The binder covers a largely helical surface of a PadR-like transcriptional regulator from Pseudanabaena. A stretch of isoleucine and aromatic side chains lies at its center, with polar and charged groups around the edges. The starting design is a 66-residue minibinder with three helices.

Target: MSLAHAIMVSLICEPKSGYDLAKQFDGSVGFFWQATHQQIYRELTKLDRQNWIAAEAIAQEGRPDKKIFSVTDLGLSHLKTWLLQSSEVATVKDEFLLKIYAGYLVPEAEIVNKIQEHRQLHQQQLEIYQAIERNFFSDLQSCSRVSRFAYLTLRRGIIFEQGWITWCDEVLPLVAELSSDLMG

Starting binder: MKISVDELIKLLKKLMKKNKKKLAKKDKDSSDVYDEMLEIRKKNGYSGPASQFLAAIAFIHFRDKQ

The predicted pose of the binder on its target:
Amino acid sequence: MSLAHAIMVSLICEPKSGYDLAKQFDGSVGFFWQATHQQIYRELTKLDRQNWIAAEAIAQEGRPDKKIFSVTDLGLSHLKTWLLQSSEVATVKDEFLLKIYAGYLVPEAEIVNKIQEHRQLHQQQLEIYQAIERNFFSDLQSCSRVSRFAYLTLRRGIIFEQGWITWCDEVLPLVAELSSDLMG
Amino acid sequence: MKISVDELIKLLKKLMKKNKKKLAKKDKDSSDVYDEMLEIRKKNGYSGPASQFLAAIAFIHFRDKQ
Repeated sequence: MSLAHAIMVSLICEPKSGYDLAKQFDGSVGFFWQATHQQIYRELTKLDRQNWIAAEAIAQEGRPDKKIFSVTDLGLSHLKTWLLQSSEVATVKDEFLLKIYAGYLVPEAEIVNKIQEHRQLHQQQLEIYQAIERNFFSDLQSCSRVSRFAYLTLRRGIIFEQGWITWCDEVLPLVAELSSDLMG
Repeated sequence: MKISVDELIKLLKKLMKKNKKKLAKKDKDSSDVYDEMLEIRKKNGYSGPASQFLAAIAFIHFRDKQ
């Protein structure tokens, strides 16, 4: 169950409360595995019952006590076993590509506009990833082991966005050709 | 985009420098810094997965250097 593993990956980096985990989830492991806050809290309860994580209550000044979760030795053993298992190629759900597939149902100018708009969105994402690389990964030898592995996923994000931009540039003239054929 | 991504990163670095003590505590105080990073990102017109990843990487990078 990948939500359980995503939670443990986050907790291995730093023990934290369920509140902090849920807030940080989207910007870290949640990039790879989406989950609602309710799903995260239910999974934390399950992991605790299985003894894969443990909770420690910490008193807070002026606030309710907070539970800090950490991964147990048992949980770490299961996480390592899971890491060694094969991963299947992810299935893709892509609303934009579905719209392109059905694009023959609307004027081609609308499809051109959609592709141009989508290209701009991916270019904006690429610029952010490239800025991350420049600012935080300019010297990999100075990076921690944790950061070096994060770099691998950053390179995937960069290549992914570059691929989208390349696709947009490739198909824009093809749509123009289809437009001519359909009107003719 | 209202400011460049490089300008956003400068703001995030400034915030992290300002809060070195909180980041070193490795507790709720460091989580509050992360929340402020997400807020600065949002306030400057950045949303979506790449800017969330930026905040996470910047947070981890600076904390690991403490």

All structures here are computer models, and every effect on binding is predicted from them rather than measured. Each candidate makes changes to the incumbent, the best binder so far, and is compared with it.

## Candidate 1

Problem: What do Leu38Val, Ala56Asp and Arg63Ile do together? Leu38, in helix 2, has no lasting target contact. In helix 3, Ala56 grazes the target's Gly27 and Arg63 forms a salt bridge with its Glu14.

Solution: Predicted affinity decreases. Asp56 hydrogen-bonds to the target's Gln24 and Ser28, and Val38 brushes its Lys23, but Ile63 finds no partner. The lost salt bridge may outweigh the new bonds.

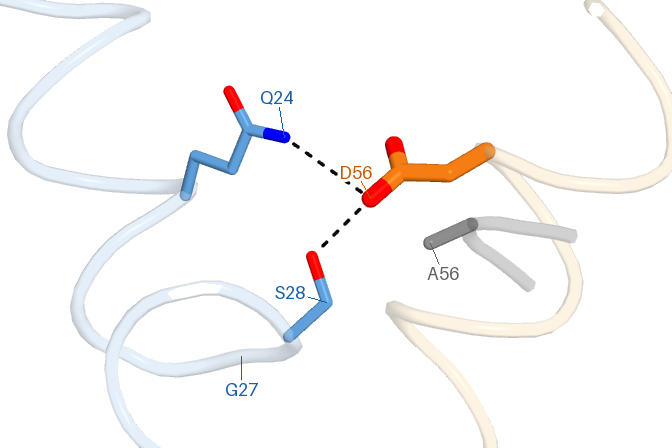
Ala56Asp beside the target's Gln24, Gly27 and Ser28, with the old side chain gray, the new one orange and target residues blue. Dashes in these pictures mark polar contacts in a single prediction; the text follows the consensus of the predictions, so the two can differ.

## Candidate 2

Problem: How do Ser31Lys and Ala58Trp fare? Ser31, in helix 2, hydrogen-bonds to the target's Asp20, while Ala58, in helix 3, rests on its Phe136.

Solution: The pair comes out behind in the prediction. Lys31 trades the hydrogen bond for contact with the target's Tyr19, and Trp58 stays on Phe136. The binder's Leu54 leaves the target's Ile128, so the added bulk may disturb nearby packing.

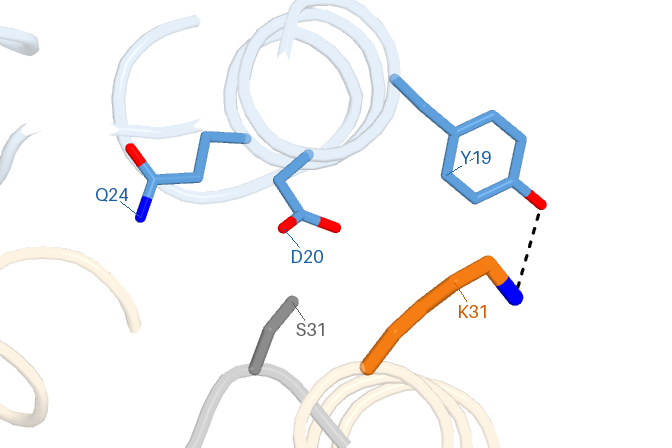
Ser31Lys with the target's Tyr19, Asp20 and Gln24.

## Candidate 3

Problem: What follows from Ile9Leu, Pro49Lys and Arg63Asn? Ile9, in helix 1, lies against the target's Ala131, Asn135 and Phe136. Pro49, in helix 3, touches its Phe31, and Arg63 pairs with its Glu14.

Solution: The combination is predicted to be deleterious. The binder shifts, and Lys49 hydrogen-bonds to the target's Gln34, but Leu9 loses Ala131 and Asn63 loses Glu14. Either loss could contribute.

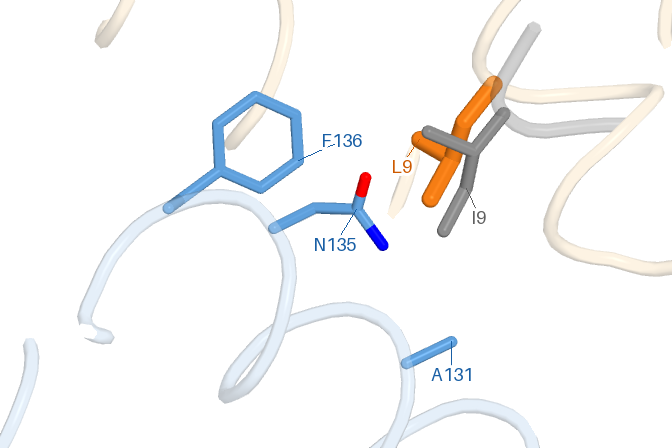
Ile9Leu with the target's Ala131, Asn135 and Phe136.

## Candidate 4

Problem: What about Lys28His, Tyr46Leu and Ala50Leu? Lys28, in a loop, sits near the target's like-charged Arg63, and Tyr46, in another, touches its Ile128. Ala50, in helix 3, nestles among the target's Gln125, Ile128 and Tyr129, with a backbone hydrogen bond to Gln125.

Solution: This candidate is far less likely to bind, by the model. The binder moves, bringing His28 to the target's Pro15 and Ile68. Leu46 loses contact and Leu50 keeps only Tyr129, suggesting that leucine overfills the alanine's pocket.

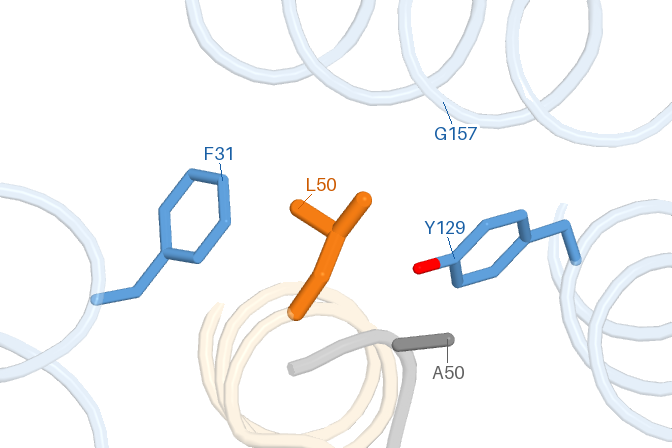
Ala50Leu with the target's Phe31, Tyr129 and Gly157, the old binder overlaid on the new pose.

## Candidate 5

Problem: How does helix 3 respond to Ser51Asn, Leu54Val and Asp64Leu? Ser51 skims the target's Ile128, Leu54 presses on its Ile128 and Ile132, and Asp64 just reaches its Ser144 and Ser147.

Solution: Predicted affinity decreases sharply. The model cannot place the binder reliably, so there are no new contacts to read. Valine may be too short for the isoleucines, and leucine cannot hydrogen-bond to the serine side chains.

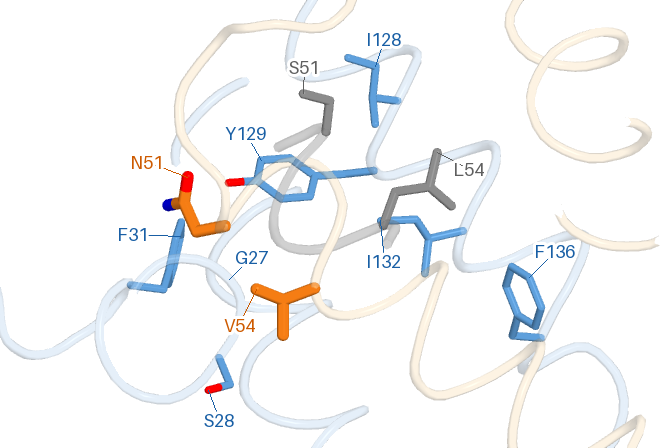
Leu54Val and Ser51Asn overlaid on the earlier pose, near the target's Ile128, Ile132 and Phe136.

## Candidate 6

Problem: What happens with Val5Trp, Ala50Phe and Ala58Leu? Val5, in helix 1, contacts the target's Ile128 and Ala131. Ala50 sits among its Gln125, Ile128 and Tyr129, and Ala58 meets its Phe136.

Solution: The set is predicted to be strongly deleterious, and no dependable binding position emerges. Every change adds bulk, so crowding is plausible, particularly in the close quarters around position 50.

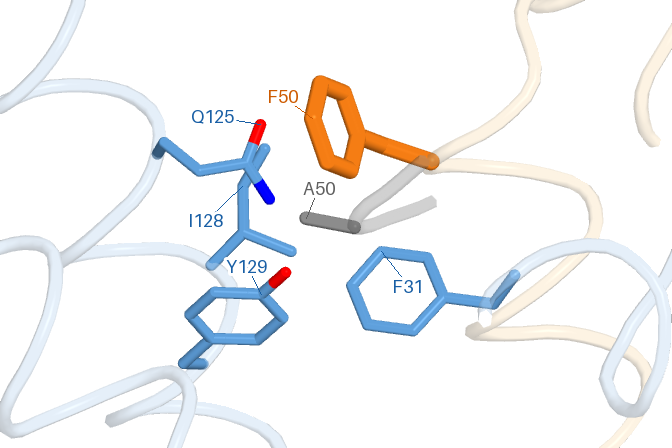
Ala50Phe with the target's Phe31, Gln125, Ile128 and Tyr129.

## Candidate 7

Problem: What do Pro49Arg and Asp64Glu do at opposite ends of helix 3? Pro49 leans on the target's Phe31, and Asp64 only grazes its Ser144 and Ser147.

Solution: Predicted affinity increases, and this becomes the incumbent. Arg49 keeps Phe31 and also reaches the target's Gln34. Glu64 hydrogen-bonds to Ser144 and Ser147, probably because its extra carbon brings the carboxylate within range. The credit cannot be divided between the changes.

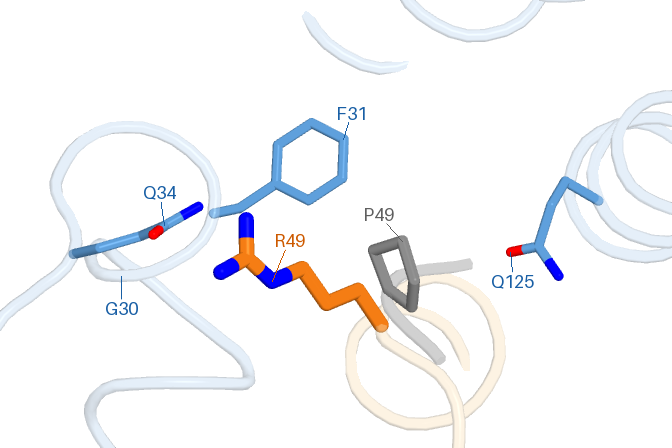
Pro49Arg with the target's Gly30, Phe31, Gln34 and Gln125.

## Candidate 8

Problem: Where do Ala50Ser, Ile57Asn and Glu64Lys lead? Ala50 contacts the target's Gln125, Ile128 and Tyr129. Ile57, also in helix 3, fits against its Ile132, Phe136 and Phe137, while Glu64 bonds to its serines.

Solution: The candidate comes out far behind in the prediction, with its placement uncertain. Burying polar groups at 50 and 57 is probably costly, and lysine cannot accept hydrogen bonds as glutamate does.

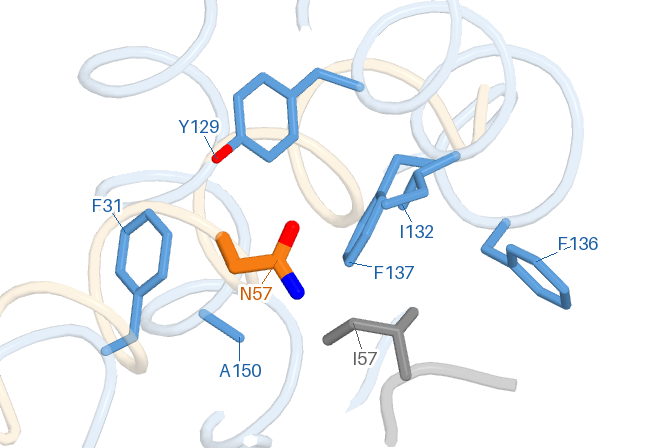
Ile57Asn overlaid on the earlier pose, near the target's Ile132, Phe136 and Phe137.

## Candidate 9

Problem: What is the effect of Tyr46Phe, Leu54Phe and Ala58Ile? Tyr46 touches the target's Ile128, Leu54 its Ile128 and Ile132, and Ala58 its Phe136.

Solution: By the model, binding is much less likely. Phe54 and Ile58 keep the same partners, but Phe46 loses contact. The binder's Ile57 also leaves Phe136, and its Glu64 loses the serine bonds. The bulkier side chains may prop helix 3 away from the surface.

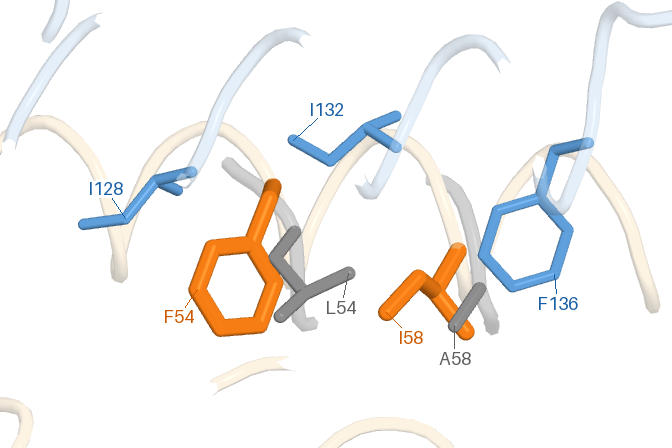
Leu54Phe and Ala58Ile with the target's Ile128, Ile132 and Phe136.

## Candidate 10

Problem: How do Arg63Met and Glu64Ile affect the end of helix 3? Arg63 pairs with the target's Glu14, and Glu64 bonds to its Ser144 and Ser147.

Solution: Predicted affinity decreases steeply, and the model settles on no trustworthy arrangement. Nonpolar side chains can supply neither the salt bridge nor the hydrogen bonds, which likely anchor this end.

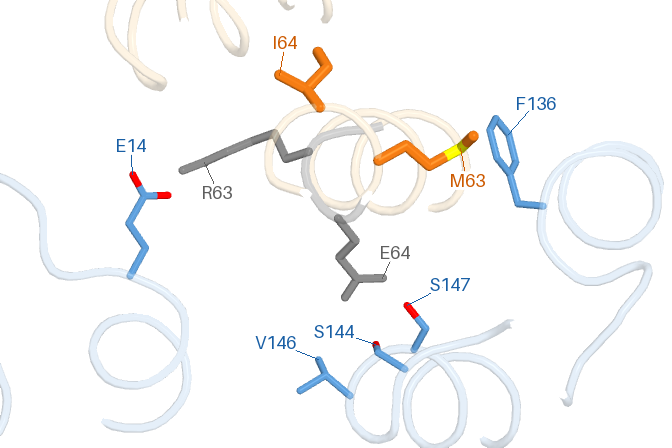
Glu64Ile and Arg63Met overlaid on the earlier pose, near the target's Glu14, Ser144 and Ser147.

## Candidate 11

Problem: What comes of Gln52Arg, Ala58Ile and His61Glu, all in helix 3? Gln52 lies against the target's Asp26, while Ala58 and His61 contact its Phe136.

Solution: The trio is predicted to be deleterious. Arg52 gains a salt bridge with Asp26, and Ile58 and Glu61 remain on Phe136. In helix 1, Ile9 loses the target's Ala131 and Lys13 its bond to the target's Asn135. These contacts do not clearly explain the result.

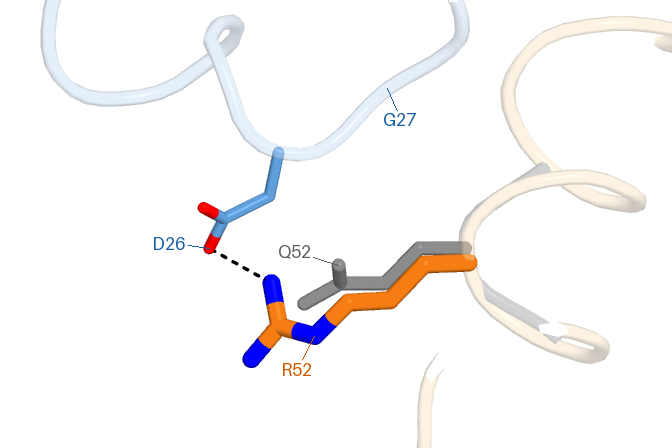
Gln52Arg with the target's Asp26 and Gly27.

## Candidate 12

Problem: How does Ala58Ile fare alongside Glu64Gln? Ala58 touches the target's Phe136, and Glu64 hydrogen-bonds to its Ser144 and Ser147.

Solution: This pair is less likely to bind, by the model. Ile58 retains Phe136, but Gln64 only brushes the serines and the target's Val146. Glutamine matches glutamate in length, so the charged carboxylate seems to matter as well as reach.

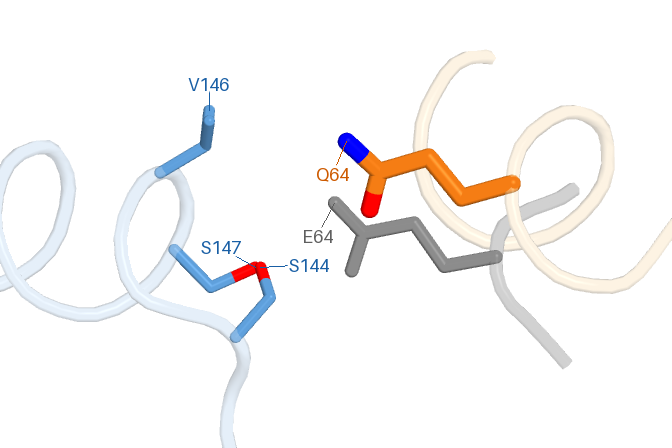
Glu64Gln with the target's Ser144, Val146 and Ser147.

## Candidate 13

Problem: What do Ser31Glu, Ser51Ala and Leu54Met bring? Ser31 bonds to the target's Asp20, Ser51 skims its Ile128, and Leu54 sits on its Ile128 and Ile132.

Solution: The prediction puts this candidate far behind. Ala51 and Met54 keep the same neighbors, but Glu31 places a negative charge against Asp20. Repulsion in place of a hydrogen bond is the likeliest cause.

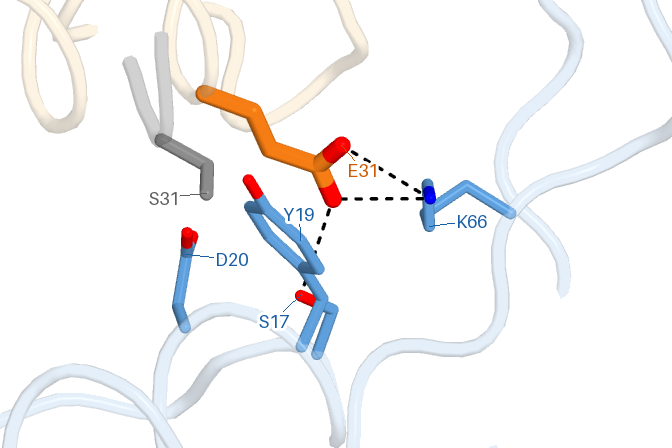
Ser31Glu with the target's Ser17, Tyr19, Asp20 and Lys66, the old binder overlaid on the new pose.

## Candidate 14

Problem: What results from Lys20Pro, Gln52Met and Ala58Arg? Lys20, in helix 1, makes no regular target contact. Gln52 touches the target's Asp26 and Ala58 its Phe136.

Solution: The changes are predicted to be severely deleterious, leaving the binder's position unresolved. Proline may disrupt helix 1, and arginine brings charge to a hydrophobic patch, though neither effect is isolated.

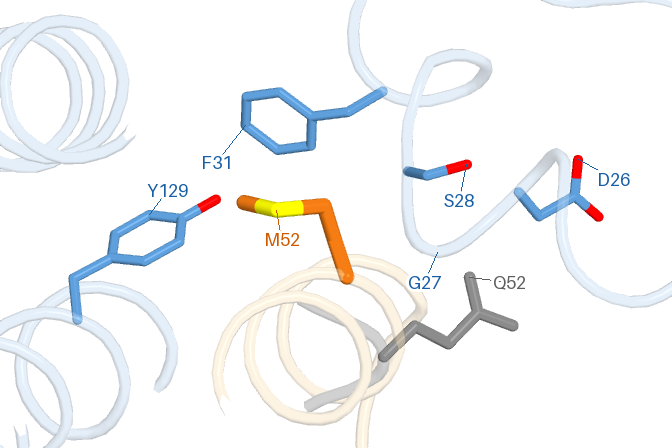
Gln52Met overlaid on the earlier pose, near the target's Asp26, Gly27 and Ser28.

## Candidate 15

Problem: What happens when Val5Ala joins Ala58Ile and His61Glu? Val5 contacts the target's Ile128 and Ala131, while Ala58 and His61 meet its Phe136.

Solution: The set is predicted to be beneficial and becomes the incumbent. Ala5 keeps only Ile128, and Ile58 and Glu61 stay on Phe136. The binder's Ile9 regains Phe136, and its Asp6 replaces Lys13 in bonding to the target's Asn135. A smaller residue at 5 may let helix 1 settle. Candidate 11 shares the changes at 58 and 61, so their outcome depends on what accompanies them.

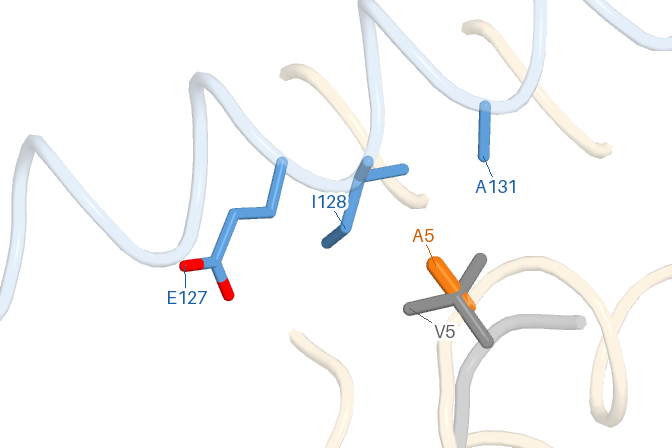
Val5Ala with the target's Glu127, Ile128 and Ala131.

## The resulting design

Candidate 15 is the best overall, carrying Val5Ala, Pro49Arg, Ala58Ile, His61Glu and Asp64Glu. It comes out far ahead of the starting design in the prediction, with a confidently modelled interface.

Final binder: MKISADELIKLLKKLMKKNKKKLAKKDKDSSDVYDEMLEIRKKNGYSGRASQFLAAIIFIEFREKQ

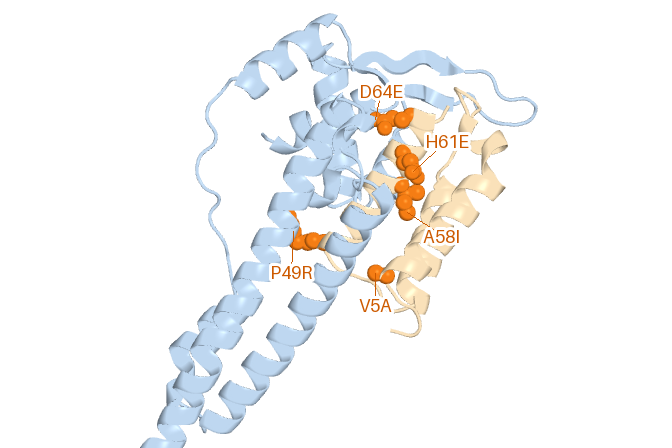
The final complex, with the target pale blue, the binder pale orange and changed side chains as orange spheres.

## What this target wants

The predictions favor a closely fitted hydrophobic face on helix 3. The binder's Ala50, Phe53, Leu54, Ile57 and Ile58 cover the target's Ile128, Tyr129, Ile132, Phe136 and Phe137, flanked by the binder's Ile9 and Tyr46. Alanine at 50 and leucine at 54 look best left alone, although their replacements always come with other changes. A small residue suits position 5.

Around that core, the model favors binder arginines at 49, against the target's Phe31, and at 63, opposite its Glu14. It prefers glutamate at 64 for the target's Ser144 and Ser147. The binder's Asp6 and Asp35 add salt bridges to the target's Arg134 and Lys23.

The predictions argue against bulk at binder position 50, polar groups in the core, an acid at 31 facing the target's Asp20, and removing the charges at 63 and 64.